The surface covered by this nanobody combined a largely helical stretch, carrying both hydrophobic and polar side chains, with neighbouring loops rich in acidic residues. It belonged to a bacterial FtsH ternary system domain-containing protein.

Target sequence: MCNPRRVTVTATREIAEAWQREVVRTVTLSTEVIGEARVRQPLSNTLGTPVFMALESLLVSGQTDNWQETETGYRHDVEGGYVFYDMDEQTLEIVATLGDTVQAEGSATRQLSGELRATLSTEQEGHYYENGYGGRTQARAETEAGKAAQHSLDQIAQNRLEEDQREAEEAESSHLQNQAQIEAQTQLRQTAQQRQTQLSSQAAEHLDSVGIRCRQAFNTLLAQAYREAILAYARYHGAENISCQDKTDHLEIEFFLEK

Starting nanobody: QVQLVESGGGVVQPGRSLRLSCAASGFVPGQRFSGWYRQAPGKQRELVARIVTKTGKGNYADSVKGRFTISRDNSKNTMYLQMNSLKPEDTAVYYCAALVKGPDGSAYFHWGQGTQVTVSS

Co-folded model of the target and the binder:
Amino acid sequence: MCNPRRVTVTATREIAEAWQREVVRTVTLSTEVIGEARVRQPLSNTLGTPVFMALESLLVSGQTDNWQETETGYRHDVEGGYVFYDMDEQTLEIVATLGDTVQAEGSATRQLSGELRATLSTEQEGHYYENGYGGRTQARAETEAGKAAQHSLDQIAQNRLEEDQREAEEAESSHLQNQAQIEAQTQLRQTAQQRQTQLSSQAAEHLDSVGIRCRQAFNTLLAQAYREAILAYARYHGAENISCQDKTDHLEIEFFLEK
Amino acid sequence: QVQLVESGGGVVQPGRSLRLSCAASGFVPGQRFSGWYRQAPGKQRELVARIVTKTGKGNYADSVKGRFTISRDNSKNTMYLQMNSLKPEDTAVYYCAALVKGPDGSAYFHWGQGTQVTVSS
């Protein structure tokens, strides 16, 4: 009868391995950039006091289509820009705008190094029979277990080396990320400034078409202001039978004044 | 209700100075001083000075630049017009103006009663 036996082989290895690793962190940032081109027109020598008063009363009352209050006046958006009436300065400002999204990349690189010094050990089990049945002797089991132990030590050493590198990389991770972000912010600012200049030049090429849309919007408002100014004049002078007819391209106002 | 009361007008010789005051009462949120206007006999009411809402700085008609200064004191609800180097052509009734809202939600300019400024030798 074959009596099964087992043997344990312990293997030990001292290691001293230097390593080097380049670690890179990359940050990508993005922002929106707007380029503008504008024309400013003073209105104080163009419109009379009654028209200015009517215009500003209409805007403040909210009896206007799509004019939105700002800190110093009223704004109307159009395709590709906006028109702004500055109520304090009595100026009209036509603004063409173009937007874009820009991004920039920053990176930080660190050369890391270290040395793994360790005494590694493992054990492997070999199986044999007392009588060497099937050629399975104690000597052969010890040899096979020894080879398996050496292979296991190779894996253990590799895993420890990778772990040491990972721990060093992790310790530097926060600082590298911060440095990469600072670089990305610097590059983003430069890229944004360059793009904004380009967009502003391109917006200037569209001022004429934006201006047509802005002037149409302002002229619609201005027509209302003239209507109110004429009606106020008529009422002040005791006009009667005031009639208003909205025609396709103009407004007709009729009234009767007594002597 | 909003009331605007002008004071400080009078008769002065050319080259002299006057300071007009406009005291406001009854302002509610969204109502504000607009500026000073004047009307000479037989002429239309014209802008003299506007007050810039955001900064409180003045904007002036060309005929008065460098001579007149508009200001305000928000704690007293009072607007001022300092008039220096007065000329005969500055003779007019001076009106304080504010932009106010009516009961129907409409907005309009509200005027004081005016103060006479006469510049003559």
């Amino acid at each position: 009868m074959c009596n099964p036996r087992r043997v344990t082989v312990t293997a030990t290895r001292e290691i001293a391995e230097a390593w080097q690793r380049e670690v890179v962190r990359t940050v990508t940032l993005s922002t929106e950039v707007i380029g503008e081109a504008r024309v400013r027109q003073p209105l104080s020598n163009t419109l009379g006091t009654p028209v200015f008063m009517a215009l500003e009363s209409l805007l403040v009352s909210g009896q206007t289509d799509n004019w939105q209050e700002t800190e110093t006046g009223y704004r109307h958006d159009v395709e590709g820009g906006y028109v702004f009436y500055d109520m304090d300065e009595q100026t009209l400002e036509i603004v063409a705008t173009l937007g874009d999204t820009v991004q920039a990349e920053g990176s930080a690189t660190r050369q890391l190094s270290g040395e793994l010094r360790a005494t590694l050990s493992t054990e492997q089990e070999g199986h044999y029979y007392e009588n060497g049945y099937g050629g399975r002797t104690q000597a052969r089991a010890e040899t096979e277990a020894g080879k398996a132990a050496q292979h296991s030590l190779d894996q253990i050493a590799q895993n420890r080396l990778e772990e040491d590198q990972r721990e060093a990389e992790e310790a530097e991770s926060s600082h590298l990320q911060n440095q990469a972000q600072i670089e990305a912010q610097t590059q983003l600012r430069q890229t944004a400034q360059q793009r904004q200049t380009q967009l502003s030049s391109q917006a200037a090429e569209h001022l004429d078409s934006v201006g047509i849309r802005c002037r149409q919007a302002f002229n619609t408002l201005l027509a209302q202001a003239y209507r109110e100014a004429i009606l106020a004049y008529a009422r002040y002078h005791g006009a009667e039978n005031i009639s208003c007819q909205d025609k396709t391209d103009h407004l007709e106002i009729e009234f009767f004044l007594e002597k | 209700q909003v009331q605007l009361v002008e004071s400080g007008g009078g008769v002065v010789q050319p080259g002299r100075s006057l300071r007009l005051s406009c005291a406001a009462s009854g302002f509610v949120p969204g109502q504000r001083f607009s500026g000073w206007y004047r009307q000479a006999p037989g002429k239309q009411r014209e802008l003299v000075a506007r007050i810039v809402t955001k900064t409180g700085k003045g904007n002036y008609a060309d005929s008065v630049k460098g001579r007149f200064t508009i200001s305000r004191d928000n704690s007293k609800n009072t607007m001022y017009l300092q008039m220096n180097s007065l000329k005969p052509e500055d003779t007019a009734v001076y009106y304080c103006a504010a932009l106010v809202k009516g009961p129907d939600g409409s907005a309009y300019f509200h005027w004081g009663q005016g103060t006479q400024v006469t510049v003559s030798s």

All structures and effects described here came from computational prediction, and binding was never measured. Residues are numbered sequentially along each chain, without an antibody scheme. Each variant was ranked against the running best, initially the starting nanobody.

Trial 1 made the mutation F109W in the binder's CDR3, where Phe109 rested against target Met53. The change was predicted to be strongly beneficial and was carried forward. Trp109 kept that packing, hydrogen-bonded to the Met53 backbone and reached target Glu56, as did binder Leu99. The indole probably helped by combining a broad aromatic face with a hydrogen-bond donor, which phenylalanine lacks.

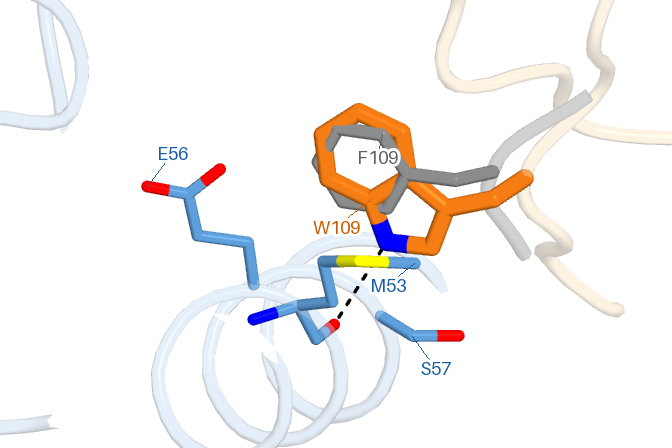
F109W beside target Met53, Glu56 and Ser57, with the old side chain in gray, the new one in orange and target residues in blue. Only one of the repeated predictions is pictured each time, with dashes for its possible hydrogen bonds; the discussion ignores those that don't recur across predictions.

In trial 2, V28T replaced a CDR1 valine that had no lasting contact with the target. The predicted effect was neutral, and the running best stood. Threonine also stayed clear of the target, so this swap between similar shapes probably had little to act on.

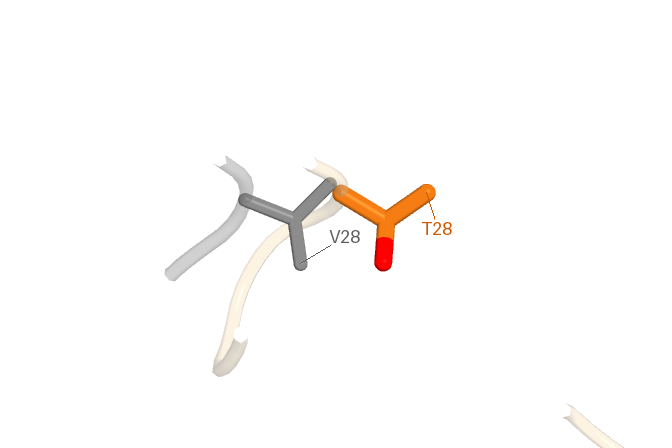
V28T, with no target residue near enough to draw.

Trial 3 introduced G58P in CDR2, at a glycine that likewise made no consistent target contact. This mutation was predicted to be beneficial and joined the running best. Proline formed no steady contact itself, but its neighbours changed partners. Binder Thr53 settled against target Thr72 and Asp88, and binder Thr55 against target Glu71, while binder Val52 and Lys54 let go of Asp88 and Glu71, respectively. Proline restricts the backbone, so it may have acted by shaping the loop.

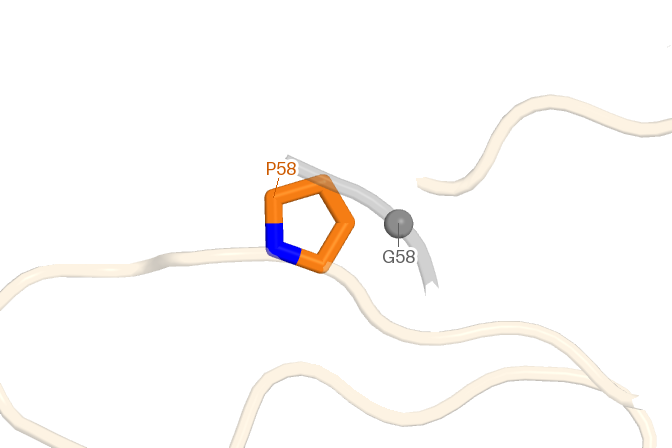
G58P, with no target residue within drawing range.

Next door, binder Asn59 hydrogen-bonded to the backbone of target Asp88. Trial 4 changed it with N59M, which was predicted to be deleterious and was dropped. Methionine lay against target Glu89 and Gln90 without that bond, and binder Thr53 lost its hold on target Thr72 and Asp88. New contacts elsewhere, including a salt bridge from binder Arg32 to target Glu69, apparently did not repay the lost hydrogen bonds.

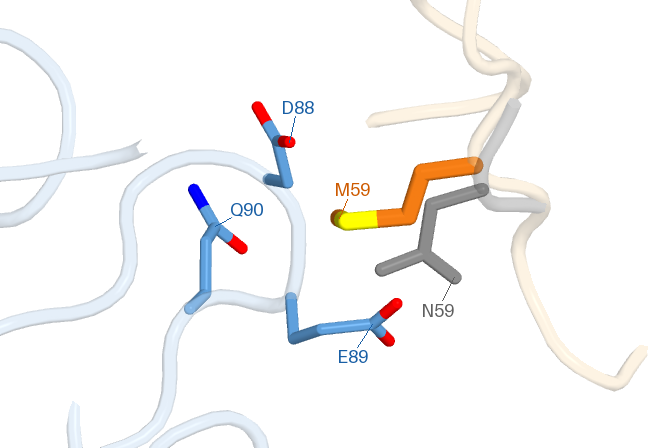
N59M with target Asp88, Glu89 and Gln90.

Trial 5 tested G105R at a CDR3 glycine that only grazed target Ser61. The prediction was neutral, so glycine stayed. Arginine formed hydrogen bonds involving backbone atoms with target Gly62 and Gln63. Their value may have been offset by the cost of ordering a long side chain and displacing its water.

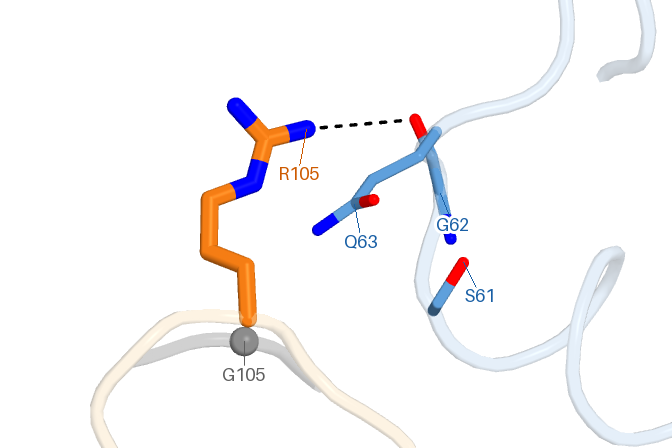
G105R with target Ser61, Gly62 and Gln63.

Trial 6, W109F, put phenylalanine back in place of the tryptophan that leaned on target Met53 and bonded to its backbone. The reversal was predicted to be deleterious, and tryptophan was retained. Phenylalanine still touched Met53, but the hydrogen bond vanished, as did a backbone bond between binder Ala107 and target Ser57. This supported the inference that a donor on the ring mattered here.

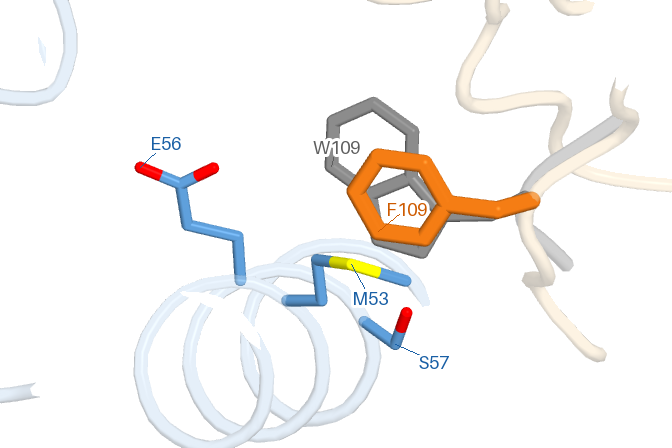
W109F with target Met53, Glu56 and Ser57.

In trial 7, K101L altered a CDR3 lysine that lightly brushed target Val60 and Ser61. A deleterious effect was predicted, and the mutation was set aside. Leucine made equally faint contact with the same residues. Elsewhere, binder Arg32 paired with target Glu69, and binder Thr55 left target Glu71. These contacts offered no clear explanation for the result.

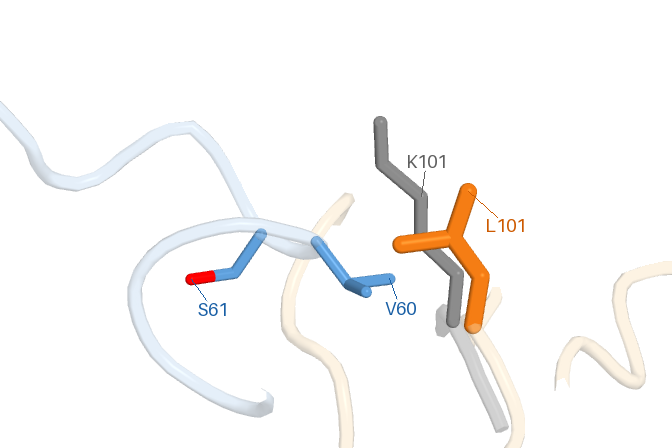
K101L with target Val60 and Ser61.

Trial 8 applied F33I to CDR1, where Phe33 had no stable contact with the target. Predicted to be beneficial, it became part of the running best. Ile33 nestled against target Glu56 and Met87. Binder Arg32 now met target Val60, binder Val52 returned to target Asp88, and binder Lys54 formed a salt bridge with target Glu69, although binder Thr53 lost its contacts with target Thr72 and Asp88. A compact, branched side chain may have let the loops seat better than the bulky ring had.

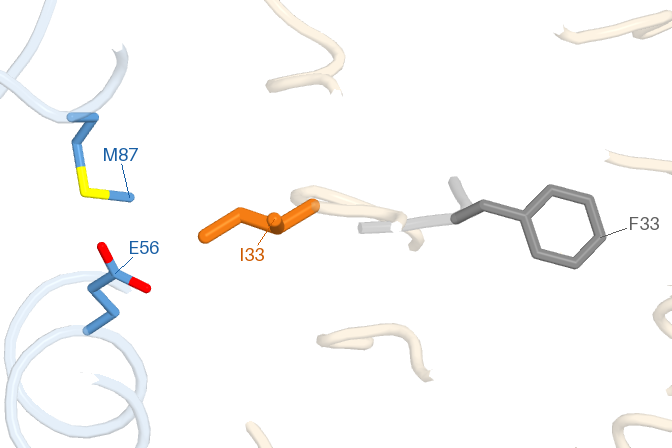
F33I with target Glu56 and Met87, the old binder superimposed on the new pose.

Trial 9, I33V, shortened that isoleucine where it met target Glu56 and Met87. The mutation was predicted to be neutral, leaving isoleucine in place. Valine scarcely reached either residue yet fared about as well. The previous gain may therefore have owed more to replacing the ring with a small branched group than to isoleucine's own contacts.

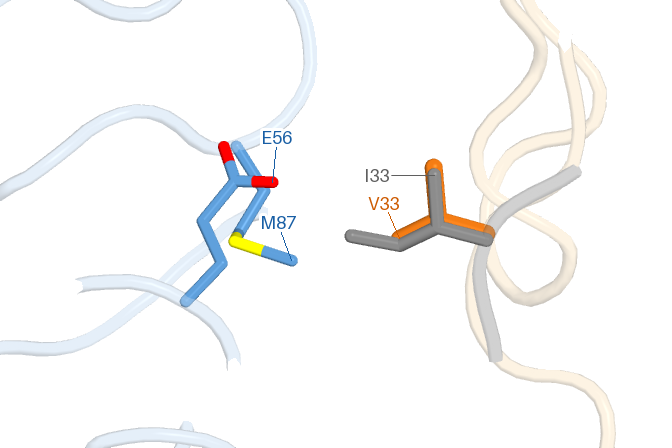
I33V with target Glu56 and Met87.

In CDR2, Val52 sat against target Met87 and Asp88, and trial 10 enlarged it through V52Y. This was predicted to be neutral and was not adopted. Tyrosine hydrogen-bonded to target Glu69 and touched target Thr72 and Met87, but no longer Asp88, while binder Arg32 gained a salt bridge to Glu69. The site seemed to have room for a ring, with the new contacts worth about as much as the old.

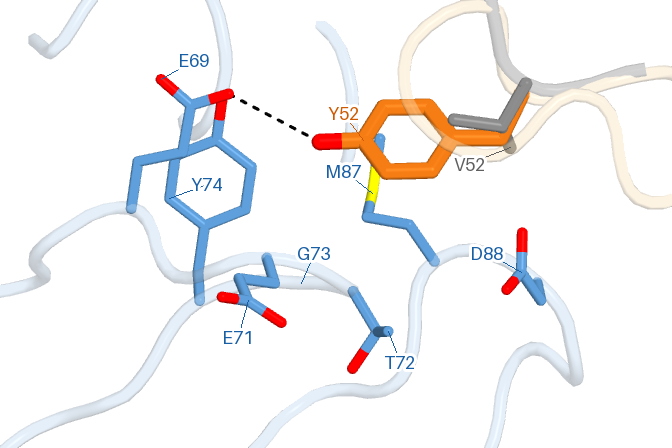
V52Y among target Glu69, Thr72, Met87, Asp88 and their neighbours.

Trial 11 made V52D at the same valine, still in contact with target Met87 and Asp88. Here the predicted effect was deleterious, so valine remained. Aspartate touched Asp88, bringing negative charges together, and binder Ile33 lost contact with target Glu56. Repulsion probably outweighed the new bonds from binder Arg32 to target Glu69 and Tyr74, which would also explain why uncharged tyrosine had been tolerated.

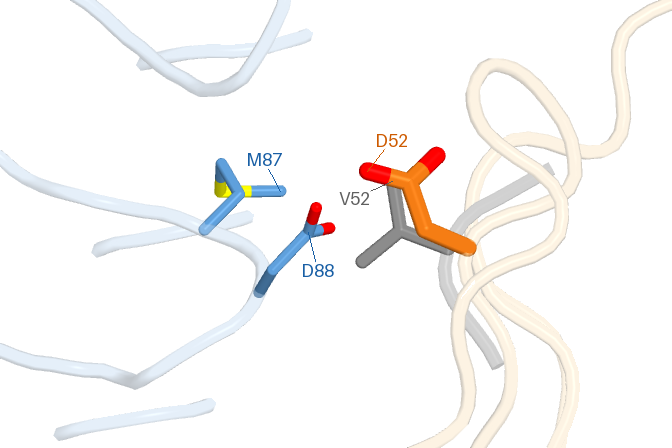
V52D with target Met87 and Asp88.

Trial 12, R50L, replaced a CDR2 arginine that formed a salt bridge with target Glu56, hydrogen-bonded to the backbone of target Met87 and lay along target Gln90. The mutation was predicted to be deleterious and went no further. Leucine preserved only the Gln90 contact. Arginine's charged tip had linked the target's helix and loop, a role that a shorter hydrocarbon presumably could not fill.

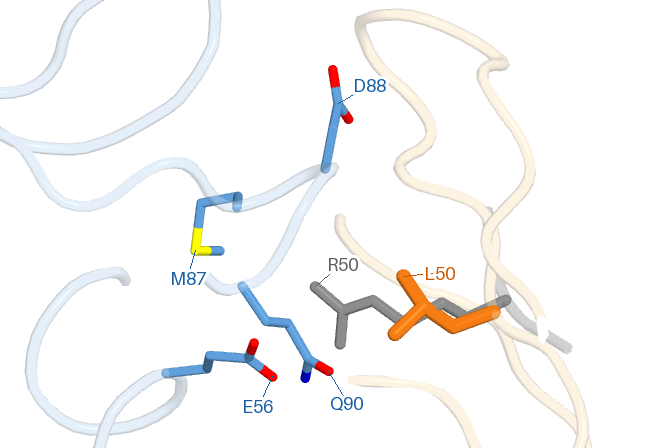
R50L with target Glu56, Met87, Asp88 and Gln90.

In trial 13, L99F changed a CDR3 leucine seated on target Glu56, Ser57 and Val60. It was predicted to be strongly deleterious, and leucine was kept. Phenylalanine touched the same residues and extended to target Met87. However, binder Ile33 lost Glu56 and Met87, and binder Arg32 lost Val60, even as binder Thr53 regained contacts. The ring probably crowded CDR1 away, showing how a residue can gain contacts at its neighbours' expense.

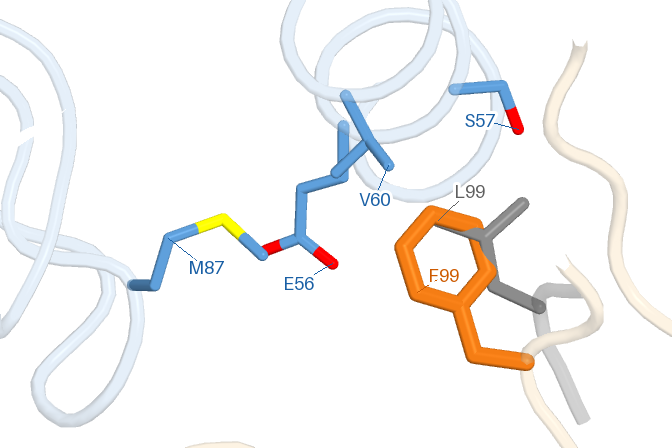
L99F with target Glu56, Ser57, Val60 and Met87.

Trial 14 tested W109Y at the tryptophan that covered target Met53 and bonded to its backbone. With a neutral prediction, the running best was unchanged. Tyrosine kept the Met53 packing and hydrogen-bonded to target Glu56 instead, although the bond between binder Ala107 and target Ser57 was lost. An aromatic ring bearing a donor thus seemed to be the useful feature, whichever partner accepted the bond.

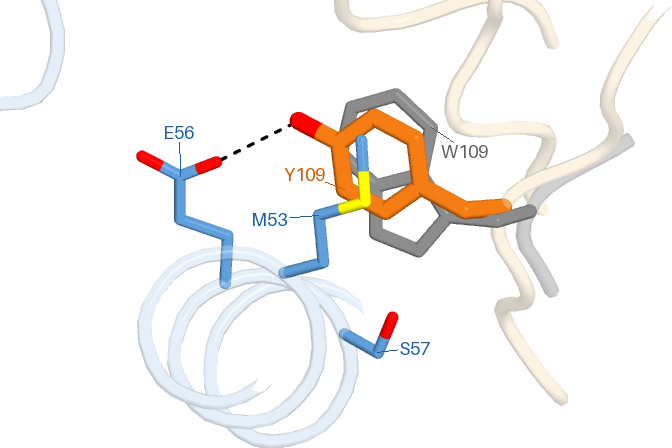
W109Y with target Met53, Glu56 and Ser57.

The best design overall combined F33I, G58P and F109W. It ranked far above the start, and its interface was predicted with confidence.

Final nanobody: QVQLVESGGGVVQPGRSLRLSCAASGFVPGQRISGWYRQAPGKQRELVARIVTKTGKPNYADSVKGRFTISRDNSKNTMYLQMNSLKPEDTAVYYCAALVKGPDGSAYWHWGQGTQVTVSS

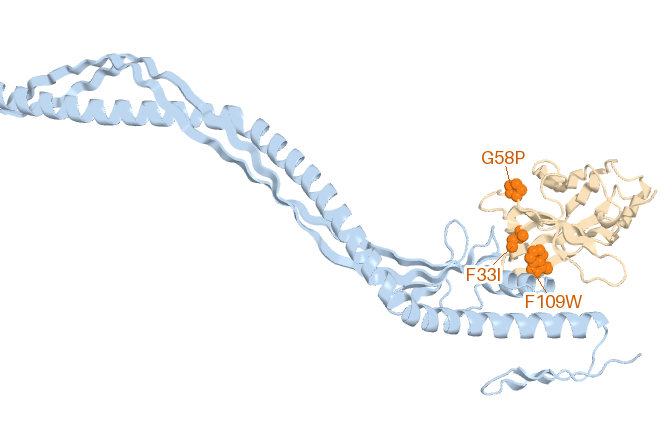
The final complex, with the target in pale blue, the binder in pale orange and side chains that differ from the start as orange spheres.

Along the target's helical stretch, the predictions favored an aromatic hydrogen-bond donor, tryptophan or tyrosine, at binder position 109 over target Met53. They also favored leucine at binder position 99, against target Glu56, Ser57 and Val60, with a compact isoleucine or valine nearby at binder position 33. Toward the acidic loops, the preferred binder residues were Arg50 for its salt bridge and backbone bond, Asn59 for its hydrogen bond, an uncharged residue at position 52 and, probably for loop shape, Pro58.

In the binder, the predictions disfavored phenylalanine at positions 33, 99 and 109, a negative charge at 52, and the hydrophobic replacements tried for Arg50, Asn59 and Lys101. Extra contacts alone were a poor guide, and the favored side chains were those that appeared to suit both the target surface and the binder loops around them.